Q: How can a nanobody grip a site that mixes acidic side chains, which favor water or charged partners, with greasy loops? The target is a PP2C family protein-serine/threonine phosphatase from Streptomyces sp. NRRL WC-3549.

Target sequence: RDVYKRQVPTGGGLQVGGDWYDVIPLPNGRIALIIGDVQGHDVRAAGLMGQLRIALRAYASEGHRPDAVLARASRFLSGLTHAYEPADGEDAVAAARFATCLYAEADPDSGTLDIARAGHPDPVVISVDGTAVIRQTAGGLPLGIETDTDYPTTRVVLGAGETIMLCTDGLIET

Starting nanobody: QVQLVESGGGLVQPGRSLRLSCAASGYTLRNNFVAWYRQAPGKQRELVASIDKYDVTHYADSVKGRFTISRDNGKNTVYLQMNSLKPEDTAVYYCNVLPPNYWGQGTQVTVSS

The predicted pose of the binder on its target:
Amino acid sequence: RDVYKRQVPTGGGLQVGGDWYDVIPLPNGRIALIIGDVQGHDVRAAGLMGQLRIALRAYASEGHRPDAVLARASRFLSGLTHAYEPADGEDAVAAARFATCLYAEADPDSGTLDIARAGHPDPVVISVDGTAVIRQTAGGLPLGIETDTDYPTTRVVLGAGETIMLCTDGLIET
Amino acid sequence: QVQLVESGGGLVQPGRSLRLSCAASGYTLRNNFVAWYRQAPGKQRELVASIDKYDVTHYADSVKGRFTISRDNGKNTVYLQMNSLKPEDTAVYYCNVLPPNYWGQGTQVTVSS
């Protein structure tokens, strides 16, 4: 019975689950672009989203490469679920949480993006003429499913006037 | 009441194929993370394949290229197509859904040597 579990596409209200994005300037002149979705629609999912966002920002700011950022985030999320005290009637396994995430590190000067993905849809590149193409990336498991899993980095190069779109839904249903 | 029922296991010769099914009742698989795990005697349970709510798939290296996970939302069922089976694939295969963290009873796959 899941009538009230649908996420709002825009993350404006308290009832929005773990859907978020962040734009983080990095010390090397690059920019981290993060989009993610924490499983669940409750206050705990929102709190976990906040902790994960802070961790991702910290790892990115320390200069870790995209694959290492996601690997560390996955261990961080797994560690939270091990240390998490269950709500009444939950056991530790039932409280386990996971998140989908796409982490892109963009170089604005060259138009390159280095992308690691933990589940989550592939990005879409839109050409100057409006043509949209899904750009496949290597990807790995959602964060928190397993520790020590790989998140291979895929490089995408945007041409002049091209746009990259990072999504959470819509394109999968069709 | 929520139930996950695995089926499609059996005894097969190496090189053959099997298709496992995980059918859910009382629960909708459409927007969930669903995974197949397997456990051989004396070994730890390992993730074999998964499909997230966006239909993004992931496979263990040992099965990549041979196994395919898919979802049929109309039948509320997730499948594991297992091709080119090897004796090393012998295990009990379990279906897992998140959320909640629910497990089926498992189905035995035996690839005879």

A: All structures and binding outcomes here are computational estimates, not measurements. Numbering runs sequentially along each chain, without an antibody scheme, and residues are the binder's unless marked as the target's. Initially, Lys53 and Tyr54 meet target Asp37, while Phe33 and Leu98 lie against target Phe98. This design is our reference until a candidate beats it.

Q: Is p.Asp52Phe/p.Lys53Arg a gain or a loss for binding?

A: Seemingly neither; the prediction is a wash, so the reference stays. In CDR2, position 52 trades a hydrogen bond to the target's His120 backbone for contact with target Phe98 and Thr100. Arg53 keeps the salt bridge to target Asp37, but Tyr54 loses its hydrogen bond there. New packing may offset lost polar bonds.

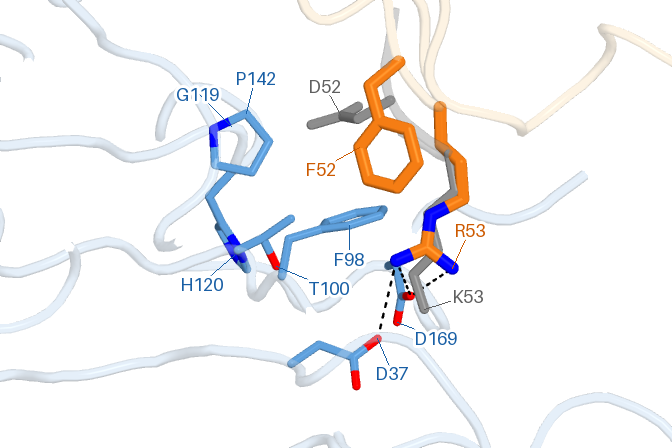
The p.Asp52Phe/p.Lys53Arg changes, with old side chains gray, new ones orange, and target residues including Asp37, Phe98 and Thr100 blue. The close-ups each come from a single predicted structure, whose polar contacts are dashed; the description keeps to bonds found in a majority of the models.

Q: Does p.Thr28Asp/p.Phe33Leu/p.Tyr54Leu/p.Asn101His affect binding?

A: It seems to: predicted binding weakens sharply, with no reliable placement. Thr28 and Asn101 have no stable contacts to lose. However, Phe33 in CDR1 normally meets target Phe98, Pro142 and Ile145, and Tyr54 packs broadly, so removing those rings is a plausible cause.

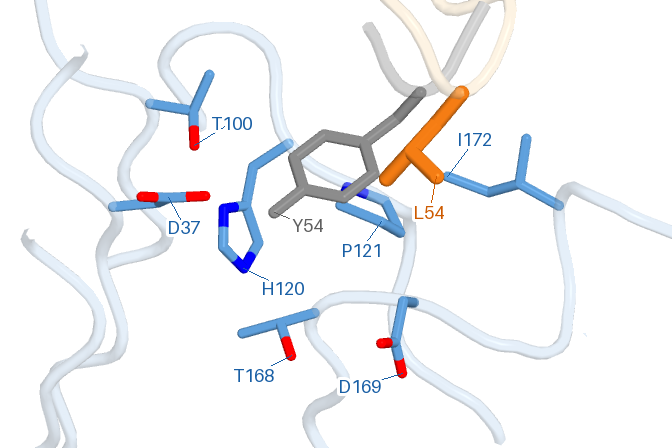
The p.Tyr54Leu change, overlaid on the reference pose near target Asp37, His120 and Asp169.

Q: Is p.Asn32Lys/p.Asp52Tyr/p.Lys53Arg/p.Tyr54Arg likely to be harmful?

A: No, it is predicted to be beneficial, and becomes the reference. The nanobody shifts, setting Tyr52 against target Phe98 and Thr100. Arg53 pairs with target Asp37 and touches target Asp169, Arg54 grazes target Asp169 and Glu173, and Lys32 makes no lasting contact. A ring beside a greasy patch and positive charge near acids may both help, though neither is isolated.

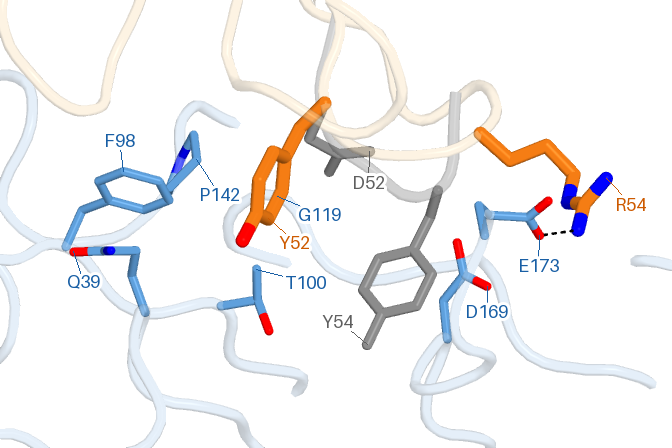
The p.Asp52Tyr/p.Tyr54Arg changes near target Phe98, Thr100, Asp169 and Glu173.

Q: True or false: p.Tyr52Phe/p.Arg54Tyr/p.Leu98Asn/p.Asn101Gly makes a weaker binder.

A: True, it is modelled as weaker. Phe52 keeps its predecessor's partners and adds target Pro142, Tyr54 hydrogen-bonds to target Asp169, and Gly101 has no steady partner, so the contacts offer no clear explanation. Placing polar Asn98 against target Phe98, or removing the charge at 54, may be costly.

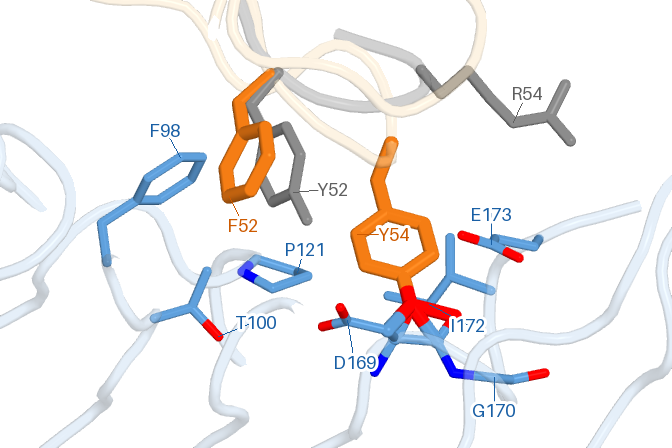
The p.Tyr52Phe/p.Arg54Tyr changes near target Phe98, Pro121 and Asp169.

Q: With p.Arg30Pro/p.Tyr52Trp, does the binder hold on any differently?

A: Yes, it is predicted to lose much of its hold, and has no convincing pose. In the reference, Arg30 only brushes target Thr174. Proline could distort CDR1, or tryptophan could be too bulky for Tyr52's place beside target Phe98 and Thr100.

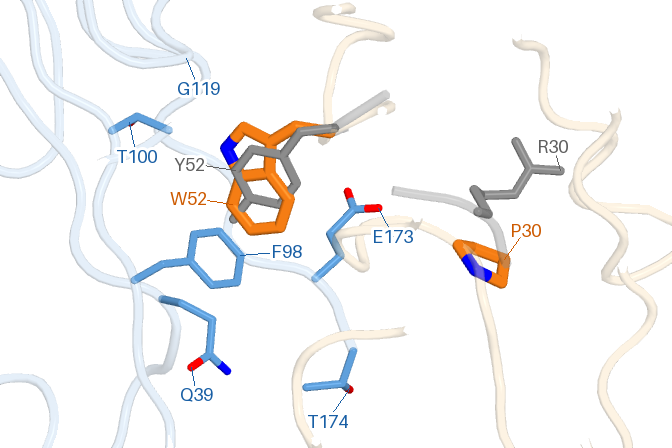
The p.Arg30Pro/p.Tyr52Trp changes near target Phe98, Thr100 and Thr174.

Q: Would you call p.Ser50Ile/p.Arg53Tyr/p.Arg54Asn/p.Leu98Met a gain or a loss?

A: A large predicted loss, with the placement uncertain. Both arginines facing the acids disappear, so position 53 cannot form its salt bridge to target Asp37. That is a likely cost, although replacing Ser50 near target Leu141 or Leu98 against target Phe98 could contribute.

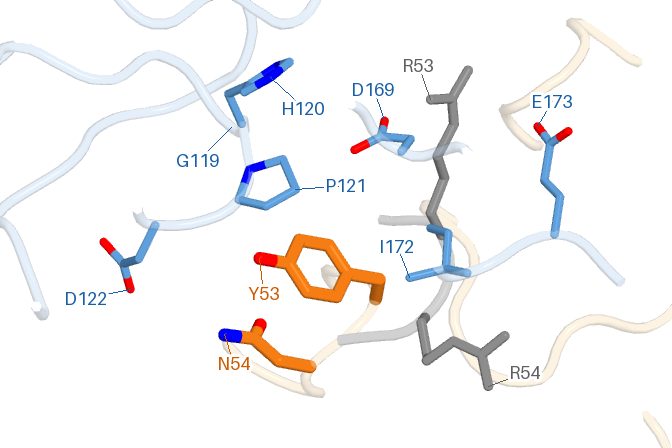
The p.Arg53Tyr/p.Arg54Asn changes near target Pro121, Asp169 and Glu173.

Q: Tell me whether p.Val56Ala affects binding.

A: It seems to: computed binding weakens. Val56 in CDR2 rests on target Gly119, His120 and Pro121, whereas alanine only skims target Arg117 and Gly119. Arg54 picks up target Pro121, but apparently cannot make up for valine's branched bulk.

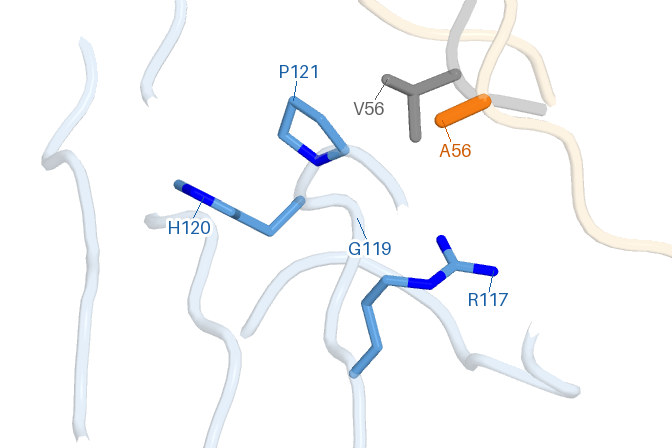
The p.Val56Ala change near target Arg117, Gly119, His120 and Pro121.

Q: Is p.Arg30Ile likely to harm binding?

A: No, it is expected to help, and this becomes the reference. Like arginine, isoleucine merely brushes target Thr174. Over in CDR3, Pro100 gains contact with target Val93, so the effect may be indirect; the local contacts do not explain it.

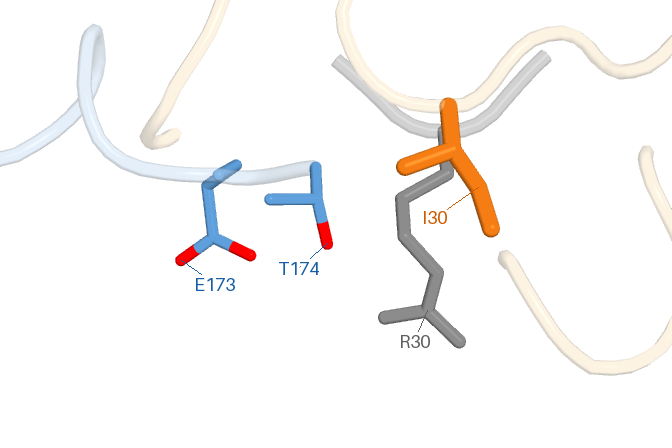
The p.Arg30Ile change near target Glu173 and Thr174.

Q: True or false: p.Arg53Lys/p.Pro100Phe weakens the binder.

A: False, it is predicted to be stronger, and both changes carry forward. Lys53 forms salt bridges to target Asp37 and Asp169, where arginine bridges only the former. Position 100 moves from target Val93 to target Ala94, and Arg54 hydrogen-bonds to the target's Thr168 backbone. Better charge pairing is plausible, but the new ring may share the credit.

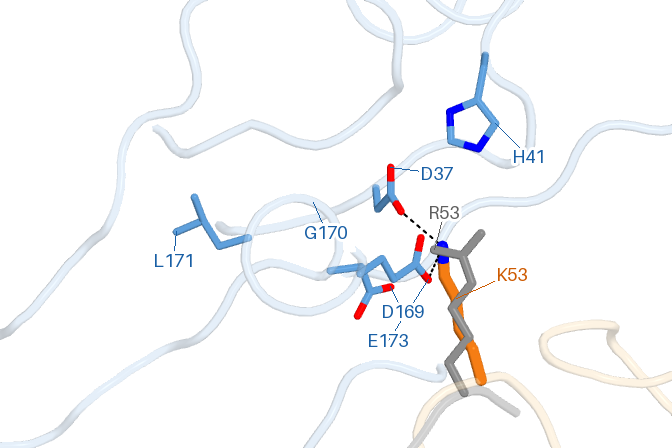
The p.Arg53Lys change near target Asp37 and Asp169.

Q: If we swap in p.Tyr52Leu/p.Asn101Asp, does the grip change?

A: Yes, the modelled grip is far weaker, leaving no trustworthy arrangement. Leucine removes the flat ring lying against target Phe98 and Thr100, while aspartate puts a charge where Asn101 now touches nonpolar target Val93. Either could be responsible.

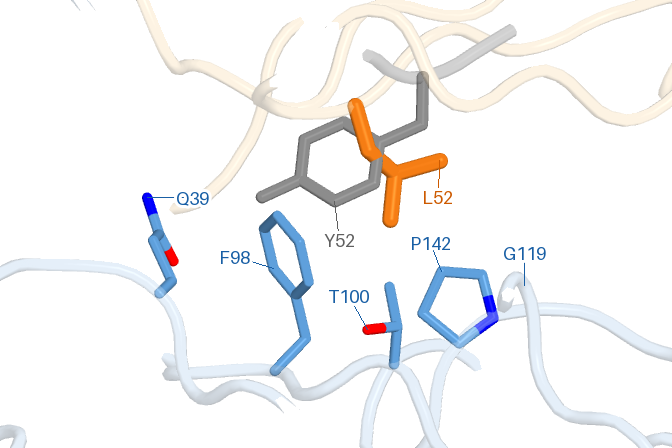
The p.Tyr52Leu change near target Phe98 and Thr100.

Q: In your view, is p.His58Tyr a gain or a loss?

A: A predicted gain, making it the reference. This CDR2 position still lies on target Gly140 and Leu141, which a larger ring may cover better. Meanwhile, Pro99 and Phe100 gain contact with target Ala95, and Pro99 forms a backbone-to-backbone hydrogen bond with target Ala96.

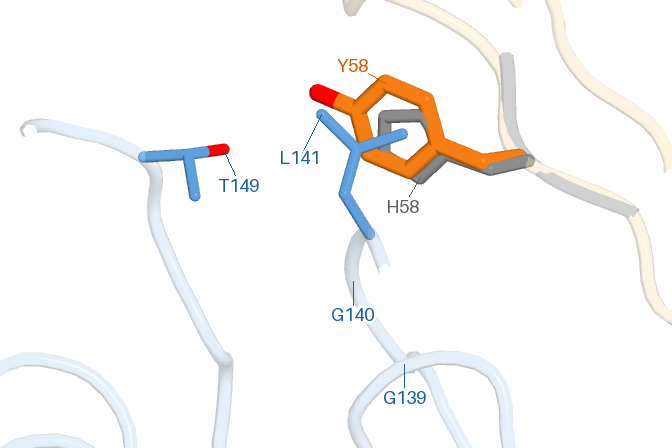
The p.His58Tyr change near target Gly140 and Leu141.

Q: Does p.Lys53Arg/p.Pro99Phe alter binding?

A: Apparently so: predicted binding falls steeply, and no dependable pose emerges. Pro99 normally fits against target Gln39 and Ala95 while bonding to target Ala96. Phenylalanine may crowd that spot or reshape CDR3, and arginine may also disturb the pairing with the target's acids.

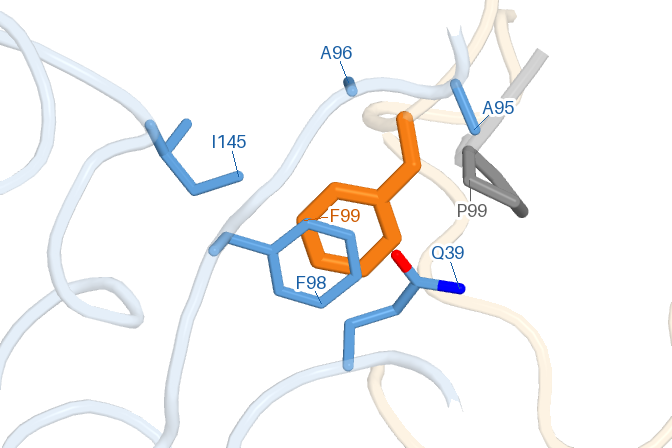
The p.Pro99Phe change, overlaid on the reference pose near target Gln39, Ala95 and Ala96.

Q: Is p.Phe33Tyr/p.Val56Asp/p.Tyr58Arg/p.Phe100Ile likely to be harmful?

A: Yes, very harmful by prediction, with the binder's position unresolved. It brings a hydroxyl to Phe33's greasy patch, puts charges where Val56 and Tyr58 meet target Pro121 and Leu141, and removes the ring beside target Ala95. Burying polar groups may be the problem, but no single change can be blamed.

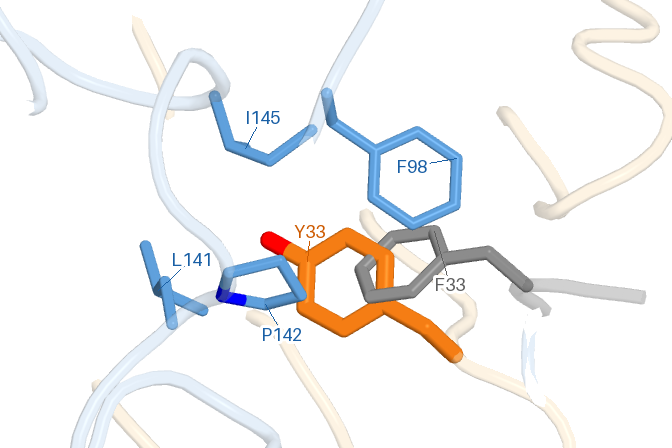
The p.Phe33Tyr change near target Phe98, Pro142 and Ile145.

Q: True or false: p.Asn31Asp/p.Tyr58Phe makes binding weaker.

A: False; computed binding barely shifts, and the reference stands. Position 31 has no consistent partner either way. Phe58 covers target Gly140 and Leu141 as tyrosine does, suggesting that the ring matters more than its hydroxyl.

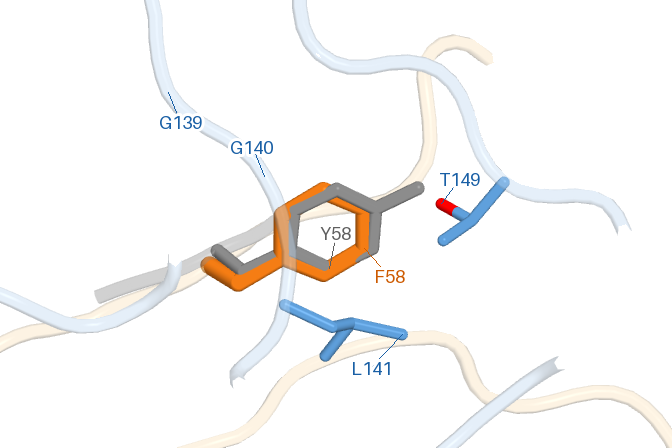
The p.Tyr58Phe change near target Gly140 and Leu141.

Q: With p.Lys53Arg alone, does the binder hold on differently?

A: Yes, its predicted hold loosens, so lysine stays. Arginine still bridges target Asp37 and Asp169 and packs against the latter, but neighboring Arg54 loses contact with target Pro121. With charge unchanged, lysine's smaller tip may simply fit better.

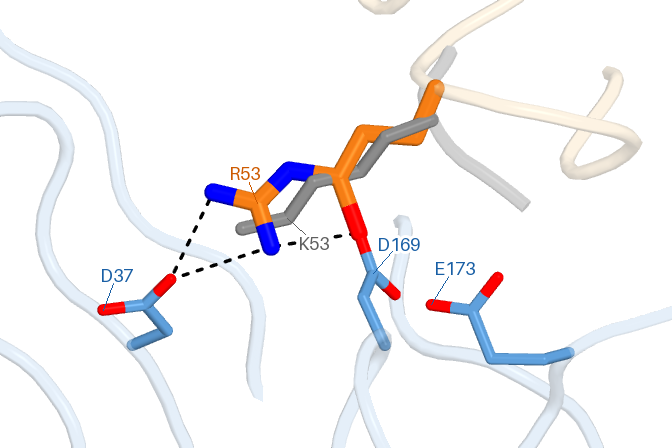
The p.Lys53Arg change near target Asp37, Asp169 and Glu173.

Q: Which design comes out best overall?

A: The one carrying p.Arg30Ile/p.Asn32Lys/p.Asp52Tyr/p.Tyr54Arg/p.His58Tyr/p.Pro100Phe. It is predicted to bind far better than the start, with a confidently modelled interface.

Its sequence: QVQLVESGGGLVQPGRSLRLSCAASGYTLINKFVAWYRQAPGKQRELVASIYKRDVTYYADSVKGRFTISRDNGKNTVYLQMNSLKPEDTAVYYCNVLPFNYWGQGTQVTVSS

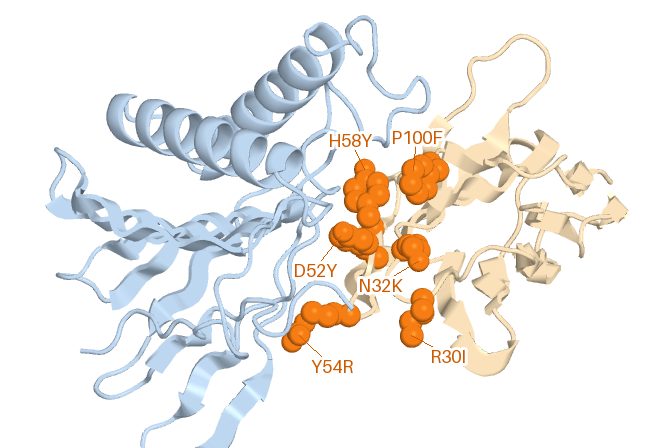
The whole final complex, with the target pale blue, the binder pale orange, and side chains that differ from the start as orange spheres.

Q: What does this target want from a binder?

A: The predictions favor positive charge at 53, preferably lysine, facing target Asp37 and Asp169. They favor nonpolar packing alongside it: Phe33, Tyr52 and Leu98 around target Phe98, valine rather than alanine at 56, and tyrosine or phenylalanine at 58 joining framework Leu47 on target Leu141. Pro99 and Phe100 meet the target's Ala95 loop, and isoleucine is preferred to arginine at 30 despite little contact.

Less certainly, because these changes come in combinations, the predictions argue against stripping positive charge from 53 and 54, placing leucine or tryptophan at 52, putting a bulky ring at 99, or adding polar and charged groups to the greasy contacts.